The target is an SCO family protein from a Vulcanimicrobiota bacterium, possibly just one domain of it: MSIYRSLPRCVALLGVLAIAACARTAPKLYGTVLQPISPAPPLTAIDQNGVPFSLARERGRVLALYFGFTHCKDICPQTLAKLGAARAKSRLGSRVAILFVSVDPARDTPAALRAFFARVGVRAVGVTGTLAQMKAIWSAYGVDVQATRTDVGHSDFVYFIGPRGNLRIVGGDDMSIAQLASDMRGLAR

The starting design is a 67-residue minibinder: DEEESEREEFKAQYFIFKQIFHAFKKEYKRKLKKNGGKKLSKKEQKRYKRMKQQYERMKQQYEEMVQ

Computed backbone of the complex, before any changes:
């Protein structure tokens, strides 16, 4: 009538598997992780085609944000190329969007952004707008922008936003293509 | 209530910026250590100082709000 002996052994095996499963759910990220997980500051602006832009448009994608300007000689195109290479290495395709956020909106018109992306050879979303719109974005992300051409700041950081619109990682400029790709894959899960 | 909405918006902005600043500070210290303790560039030092000042202003405002 009673079958009590078989149940205890099944419970013990499930307990062990549960512990192992919990250990596998925390992927290692190479960039600096932000805790607690919070919504990214808004990016209310226009894109490189003059179309209204917001983070809601990019839901479902991992976003790599880089703050720069089109008249930047070396570091901005190099960083964009590096992010493009990392996206390719990640094999995520359109699940990663690269956002180039202008720190010089007066010169970074939609057309200037399109020409810049074509010159670099990277598919990216340009984010530009009025000075007021862009200043609100720079302040929220802690980007130090100066008014003069020689002192116009660029972020040494790449900001990563996850598919649900939360700010997840700040990546330093010394991260490798492999580390960036690994973090893109980790955030896409 | 408009006043309550503004306070909650500021709280959210403060907590997000606090996380960004702490990440920036961690990266700054890591770079300094990697550089053998030698000072980073003047641009990097100035950026860190300005970001720290913004954080401290927001922190003071937050603390006054919750008193």
């Amino acid at each position: 009538m009673s079958i009590y002996r078989s149940l205890p052994r099944c419970v013990a095996l499930l307990g062990v598997l549960a512990i192992a499963a919990c250990a596998r759910t925390a992927p290692k990220l190479y960039g600096t992780v932000l805790q607690p997980i919070s919504p990214a500051p808004p990016l209310t602006a226009i894109d490189q085609n003059g179309v209204p832009f917001s983070l809601a448009r990019e839901r479902g994608r991992v976003l790599a944000l880089y703050f720069g300007f089109t008249h930047c000689k070396d570091i901005c195109p190099q960083t964009l190329a590096k992010l493009g290479a990392a996206r390719a290495k990640s094999r995520l395709g359109s699940r990663v969007a690269i956002l180039f956020v202008s720190v010089d909106p007066a010169r970074d018109t939609p057309a200037a952004l399109r020409a810049f992306f074509a010159r670099v050879g990277v598919r990216a979303v340009g984010v530009t707008g009025t000075l007021a719109q862009m200043k609100a974005i720079w302040s929220a992300y802690g980007v130090d922008v100066q008014a003069t051409r020689t002192d116009v700041g660029h972020s040494d950081f790449v900001y990563f936003i996850g598919p649900r619109g939360n700010l997840r990682i700040v990546g330093g400029d010394d991260m490798s293509i492999a580390q960036l790709a690994s973090d893109m894959r980790g955030l896409a899960r | 209530d408009e006043e309550e909405s503004e306070r909650e918006e500021f709280k959210a902005q403060y907590f997000i910026f606090k996380q960004i600043f702490h990440a920036f500070k961690k990266e700054y210290k890591r770079k300094l250590k990697k550089n053998g303790g030698k000072k980073l560039s003047k641009k990097e030092q100035k950026r860190y100082k300005r970001m720290k000042q913004q954080y401290e202003r927001m922190k003071q405002q937050y603390e006054e709000m919750v008193q």

The site has a nonpolar patch, including the target's L34, P41, Y141, F157, L167 and V170, bordered by the acidic loop residues D144, D156, D173 and D174. The binder's first helix lays I16, F17, I20, A23 and F24 across the patch, while lysines and arginines from its first and second helices reach the aspartates.

All structures and binding changes here come from computation, and none was measured. Each design is compared with the baseline, the best sequence up to that point.

The first design combines Q19R, E27Y and R47I, and its predicted binding is weaker than the baseline's. R19 leaves the target's L34 and hydrogen-bonds to P36 and S38, while Y27 gives up a hydrogen bond to T32 for one to D173. On the second helix, I47 touches G153 but cannot keep the arginine's salt bridge to D156. These losses may outweigh the gains, though no single mutation can be blamed.

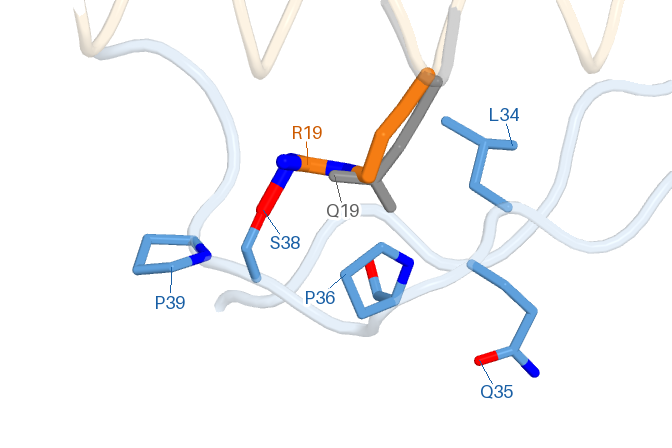
Q19R near the target's L34, Q35, P36 and S38, with the old side chain gray, the new one orange and target residues blue. Throughout, dashed lines are the polar contacts of just the one model drawn; some don't hold up in repeat predictions, and the text doesn't count them.

With F17N, I20A and K34W, the binder is expected to bind far less readily, and no reliable complex emerges. In the baseline, F17 rests on the target's G142, I20 on Y141 and L167, and K34 pairs with D174. Shrinking F17 and I20 plausibly strips away too much nonpolar surface.

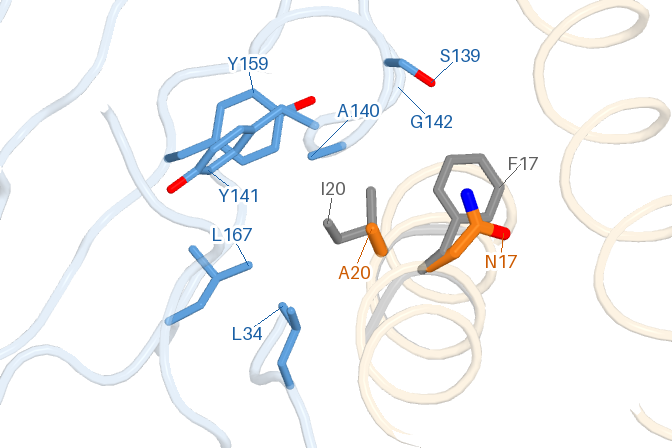
I20A and F17N, overlaid on the earlier pose, near the target's Y141, G142 and L167.

Apply I20Y, K46T and R50Y, and predicted binding drops sharply, leaving the binder's position uncertain. K46 had no lasting contact to lose. However, tyrosine may be too bulky for I20's place against the target's Y141, and it lacks the charge that paired R50 with D144.

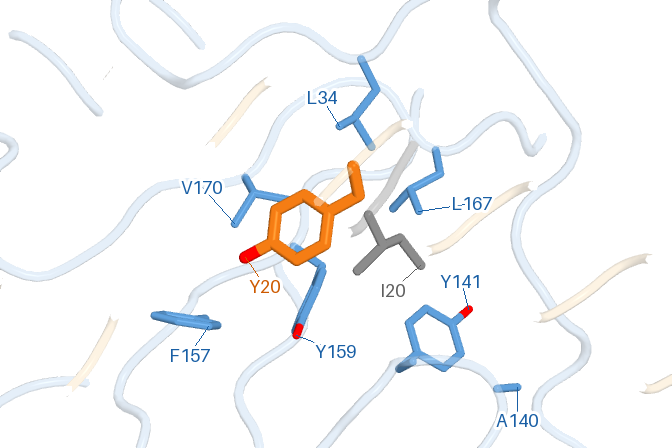
I20Y among the target's Y141, Y159 and L167.

Next to the baseline, a design with Q19F, I20M and K46Q is modelled to bind far worse, again without a trustworthy placement. Q19 lay against the target's L34 and Q35, where a rigid ring may not fit. Methionine keeps position 20 nonpolar but gives up isoleucine's branched shape, which could also matter.

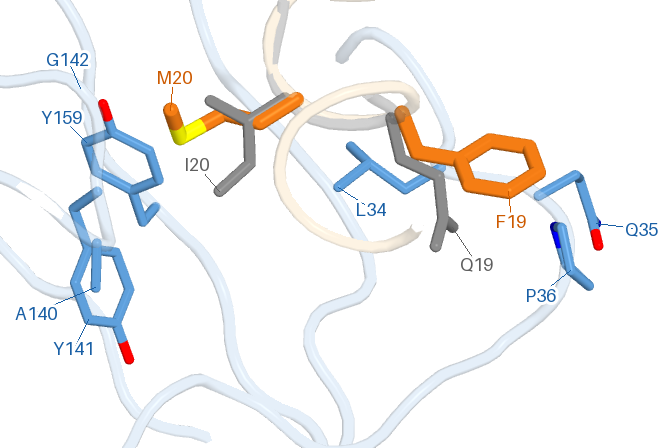
Q19F and I20M, overlaid on the earlier pose, near the target's L34, Q35 and Y141.

For I16L alone, computed binding is weaker. Leucine touches the target's P41 just as isoleucine did, but elsewhere the binder's Q19 loses L34, I20 loses L167, and Q54 loses its hydrogen bond to the S139 backbone. In this sequence, the different branching seems to shift how the binder sits.

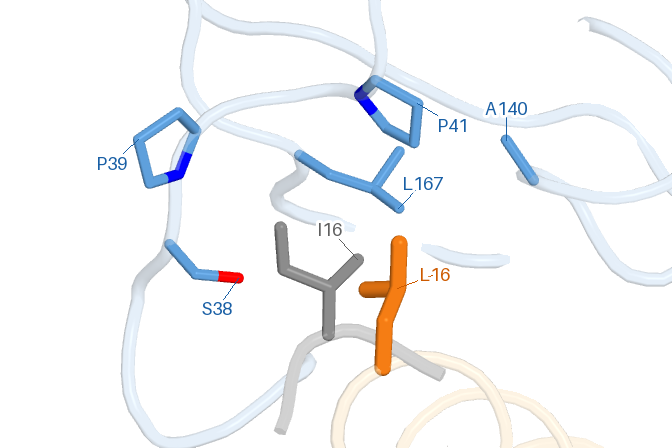
I16L beside the target's P41 and L167.

Given K34L, the binder is predicted to bind about as before. The salt bridge to the target's D174 disappears, and leucine finds no regular partner. The binder's R30 also pairs with D174 in the baseline, which may make K34 dispensable. The baseline stays unchanged.

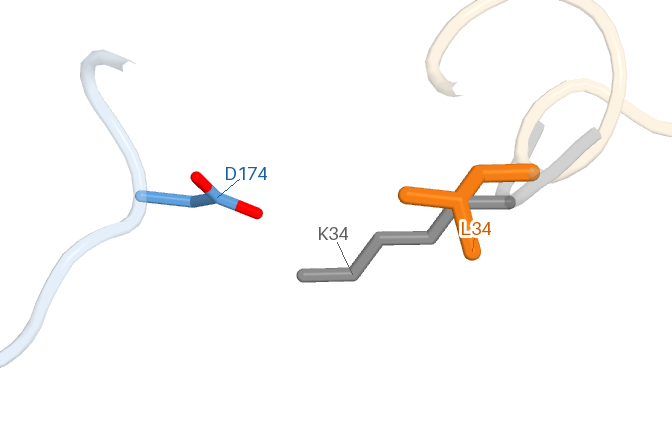
K34L and the target's D174.

Make I16W, I20M and F24Y together, and expected binding falls a long way, with no convincing docked arrangement. The original side chains met the target's P41, Y141, L167 and F157. Crowding along this face of the helix is a reasonable guess, but the effects cannot be separated.

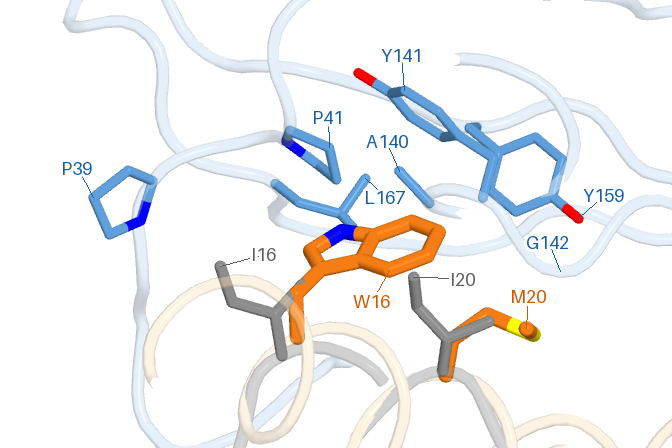
I16W and I20M near the target's P41, Y141 and L167.

Against the baseline, the A23D, F24W and K26H design is predicted to bind much worse and cannot be placed with confidence. K26 only grazed the target's T32, but A23 sat against T32 and V170. Aspartate would push a charge into that close contact, while tryptophan adds bulk beside F157.

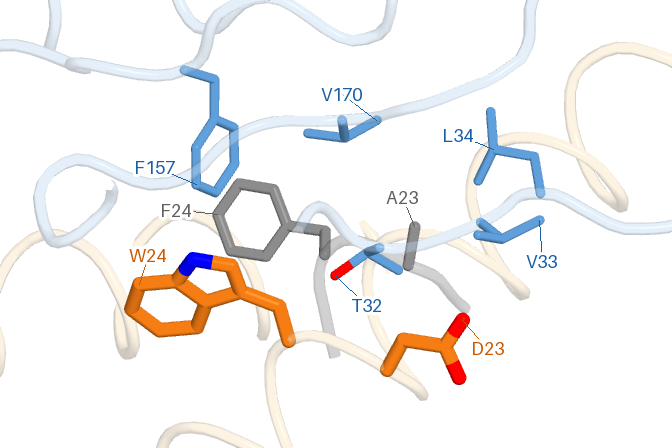
A23D and F24W near the target's T32, F157 and V170.

When A23N is assessed on its own, modelled binding is far weaker, and the complex is again poorly defined. Changing this one position is enough. The space by the target's T32 and V170 apparently suits a methyl group better than a larger, polar amide.

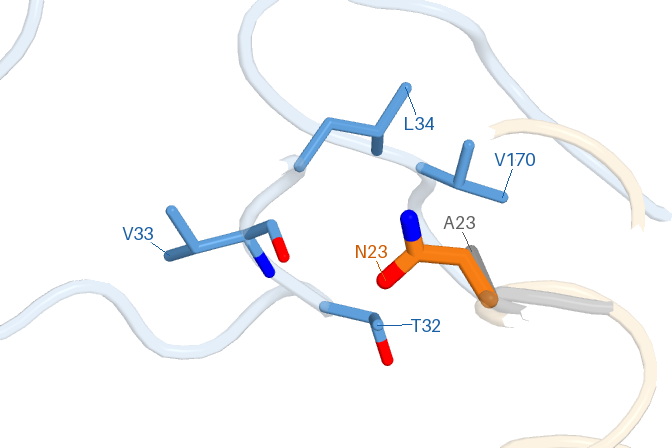
A23N, overlaid on the earlier pose, near the target's T32 and V170.

Carrying E44R, the binder is expected to bind more readily. The glutamate had no consistent contact, whereas arginine forms salt bridges with the target's D156 and D173. Reversing the charge next to this acidic cluster is the likely benefit. The binder's I16 also picks up L167, K31 reaches D174, and R47 touches D144. E44R joins the baseline.

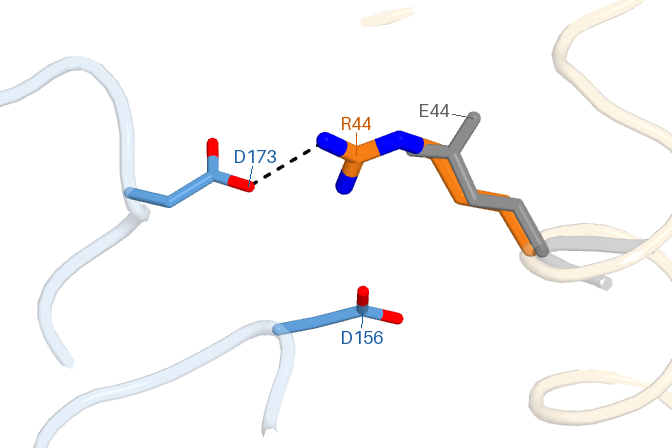
E44R with the target's D156 and D173.

Add A23G, and predicted binding goes down steeply, with no dependable binding geometry. Glycine removes the methyl group that touched the target's T32 and V170, and it also tends to loosen a helix. Together with A23N, this suggests little tolerance for either a larger or a smaller residue.

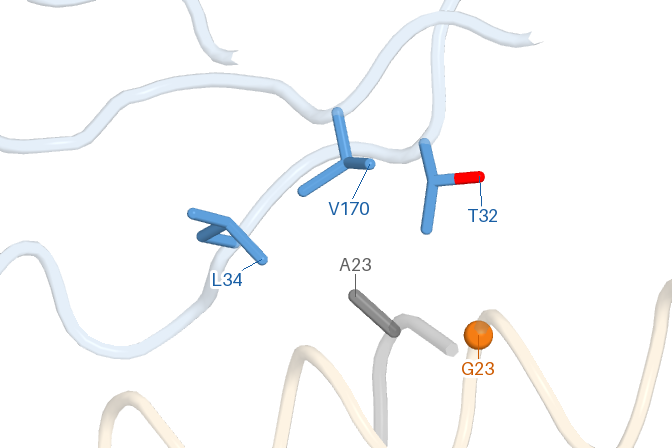
A23G near the target's T32, L34 and V170.

Compared with the baseline, I20N, F24Y and K43R give far worse computed binding and an unresolved interface. K43 merely brushed the target's T150 and V152. The likelier trouble is a polar amide where I20 met Y141 and L167, or the added hydroxyl near F157. Every design that replaces I20 has fared badly, though always with other mutations present.

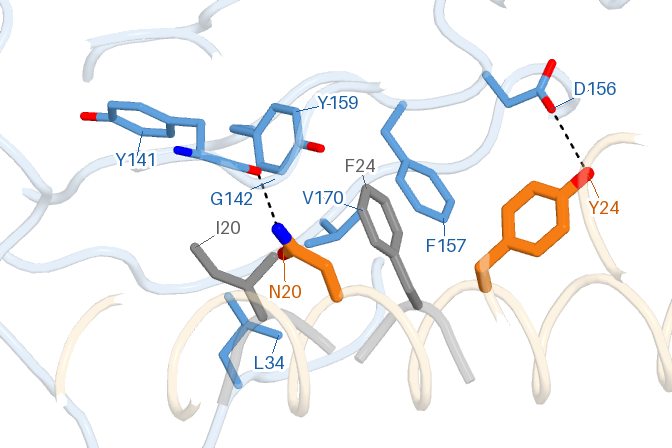
I20N and F24Y near the target's Y141, F157 and Y159.

For the pair F17Y and A23Q, predicted binding is much weaker, and the binder finds no well-supported position. Glutamine probably overfills the alanine's space by the target's T32 and V170. That could account for the result by itself, so the effect of tyrosine next to G142 remains unknown.

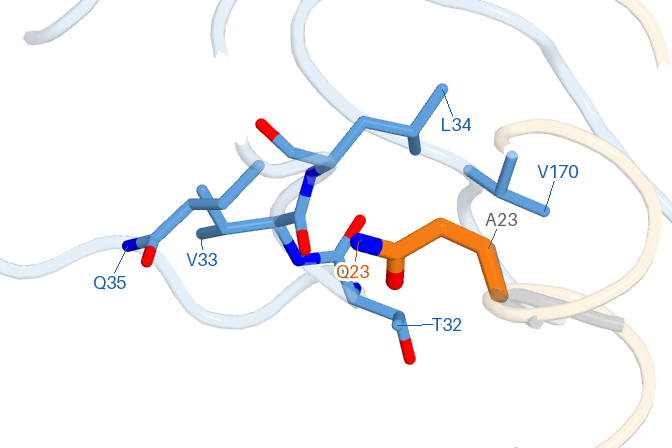
A23Q, overlaid on the earlier pose, near the target's T32 and V170.

With F15N and R47A, the binder is modelled to bind about as it did. Position 15 has no persistent contact either way. A47 still touches the target's D144 but loses the salt bridge to D156 and a hydrogen bond to the H154 backbone. The binder's R44 may be covering D156, and new hydrogen bonds from Q19 to the Q35 and P36 backbone may compensate too. Neither mutation is kept.

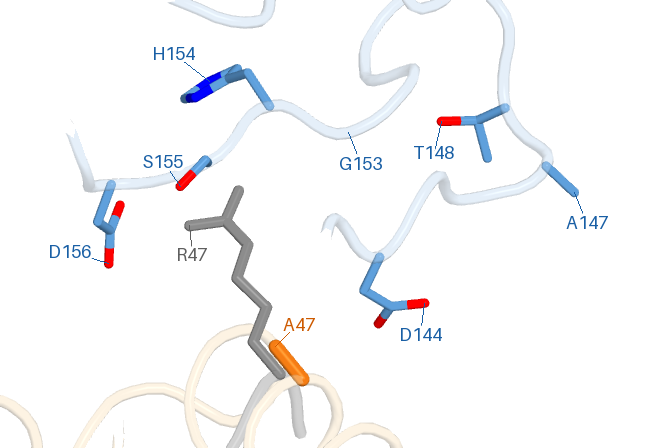
R47A near the target's D144, H154 and D156.

Introduce F24Q and E27W, and predicted binding goes up. Q24 keeps the contact with the target's F157 and adds hydrogen bonds to Y159 and the G142 backbone, so this position can use a slim polar side chain. W27 removes a negative charge near D174, spreads over D156, F157, G172 and D173, and hydrogen-bonds to D173. Y27 made a similar bond in a design that ranked lower, so that bond is no guarantee. The two mutations share the credit and both enter the baseline.

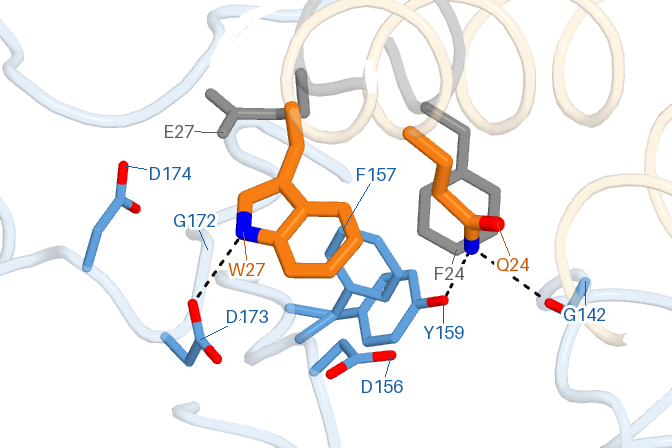
E27W and F24Q near the target's G142, F157, Y159 and D173.

Relative to that baseline, the I16L, M51N and Q54R design is expected to bind better. L16 keeps isoleucine's contacts with the target's P41 and L167. N51 turns methionine's packing against G142 into a hydrogen bond to its backbone, and R54 hydrogen-bonds to the S139 backbone as well as keeping glutamine's bond to that residue. Since I16L alone was unfavorable earlier, the gain may come from the polar pair, or leucine may suit the changed surroundings. All three are kept.

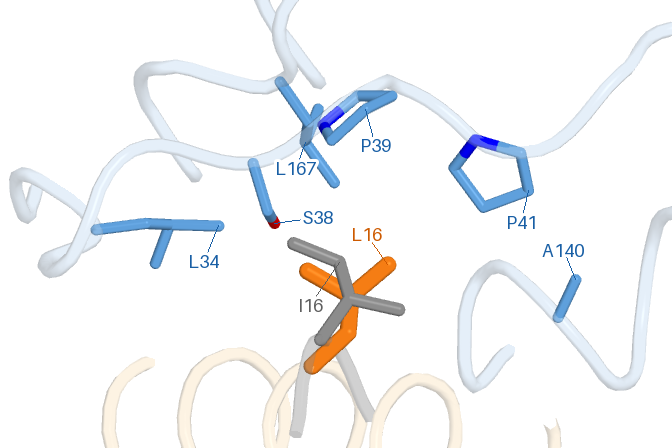
I16L near the target's P41 and L167.

This design is the best overall, with a confidently modelled interface and far better predicted binding than the start. It carries I16L, F24Q, E27W, E44R, M51N and Q54R: DEEESEREEFKAQYFLFKQIFHAQKKWYKRKLKKNGGKKLSKKRQKRYKRNKQRYERMKQQYEEMVQ

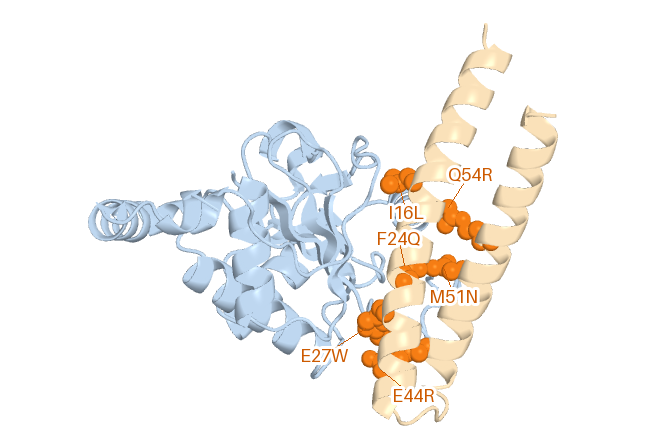
The final complex, with the target pale blue, the binder pale orange and side chains that differ from the start as orange spheres.

For this target, the predictions favor a closely fitted first helix surrounded by polar contacts. The clearest requirement is alanine at binder position 23, against the target's T32 and V170. They also favor keeping I20 against Y141 and L167 and F17 against G142, though that evidence comes from combined mutations. Position 16 suits a branched aliphatic residue by P41. Around the target's F157, the preferred pairing is a hydrogen-bonding glutamine at 24 with tryptophan at 27.

On the second helix, the predictions favor arginine at 44, facing the target's D156 and D173, and hydrogen-bond donors at 51 and 54 for G142 and S139. The binder's R30, K31 and R50 pair with other parts of the acidic border, while K34 and, with R44 present, R47 appear replaceable. The things to avoid are glycine or larger residues at 23, substitutions at 20, probably bigger rings at 24, and negative charge facing the target's aspartates.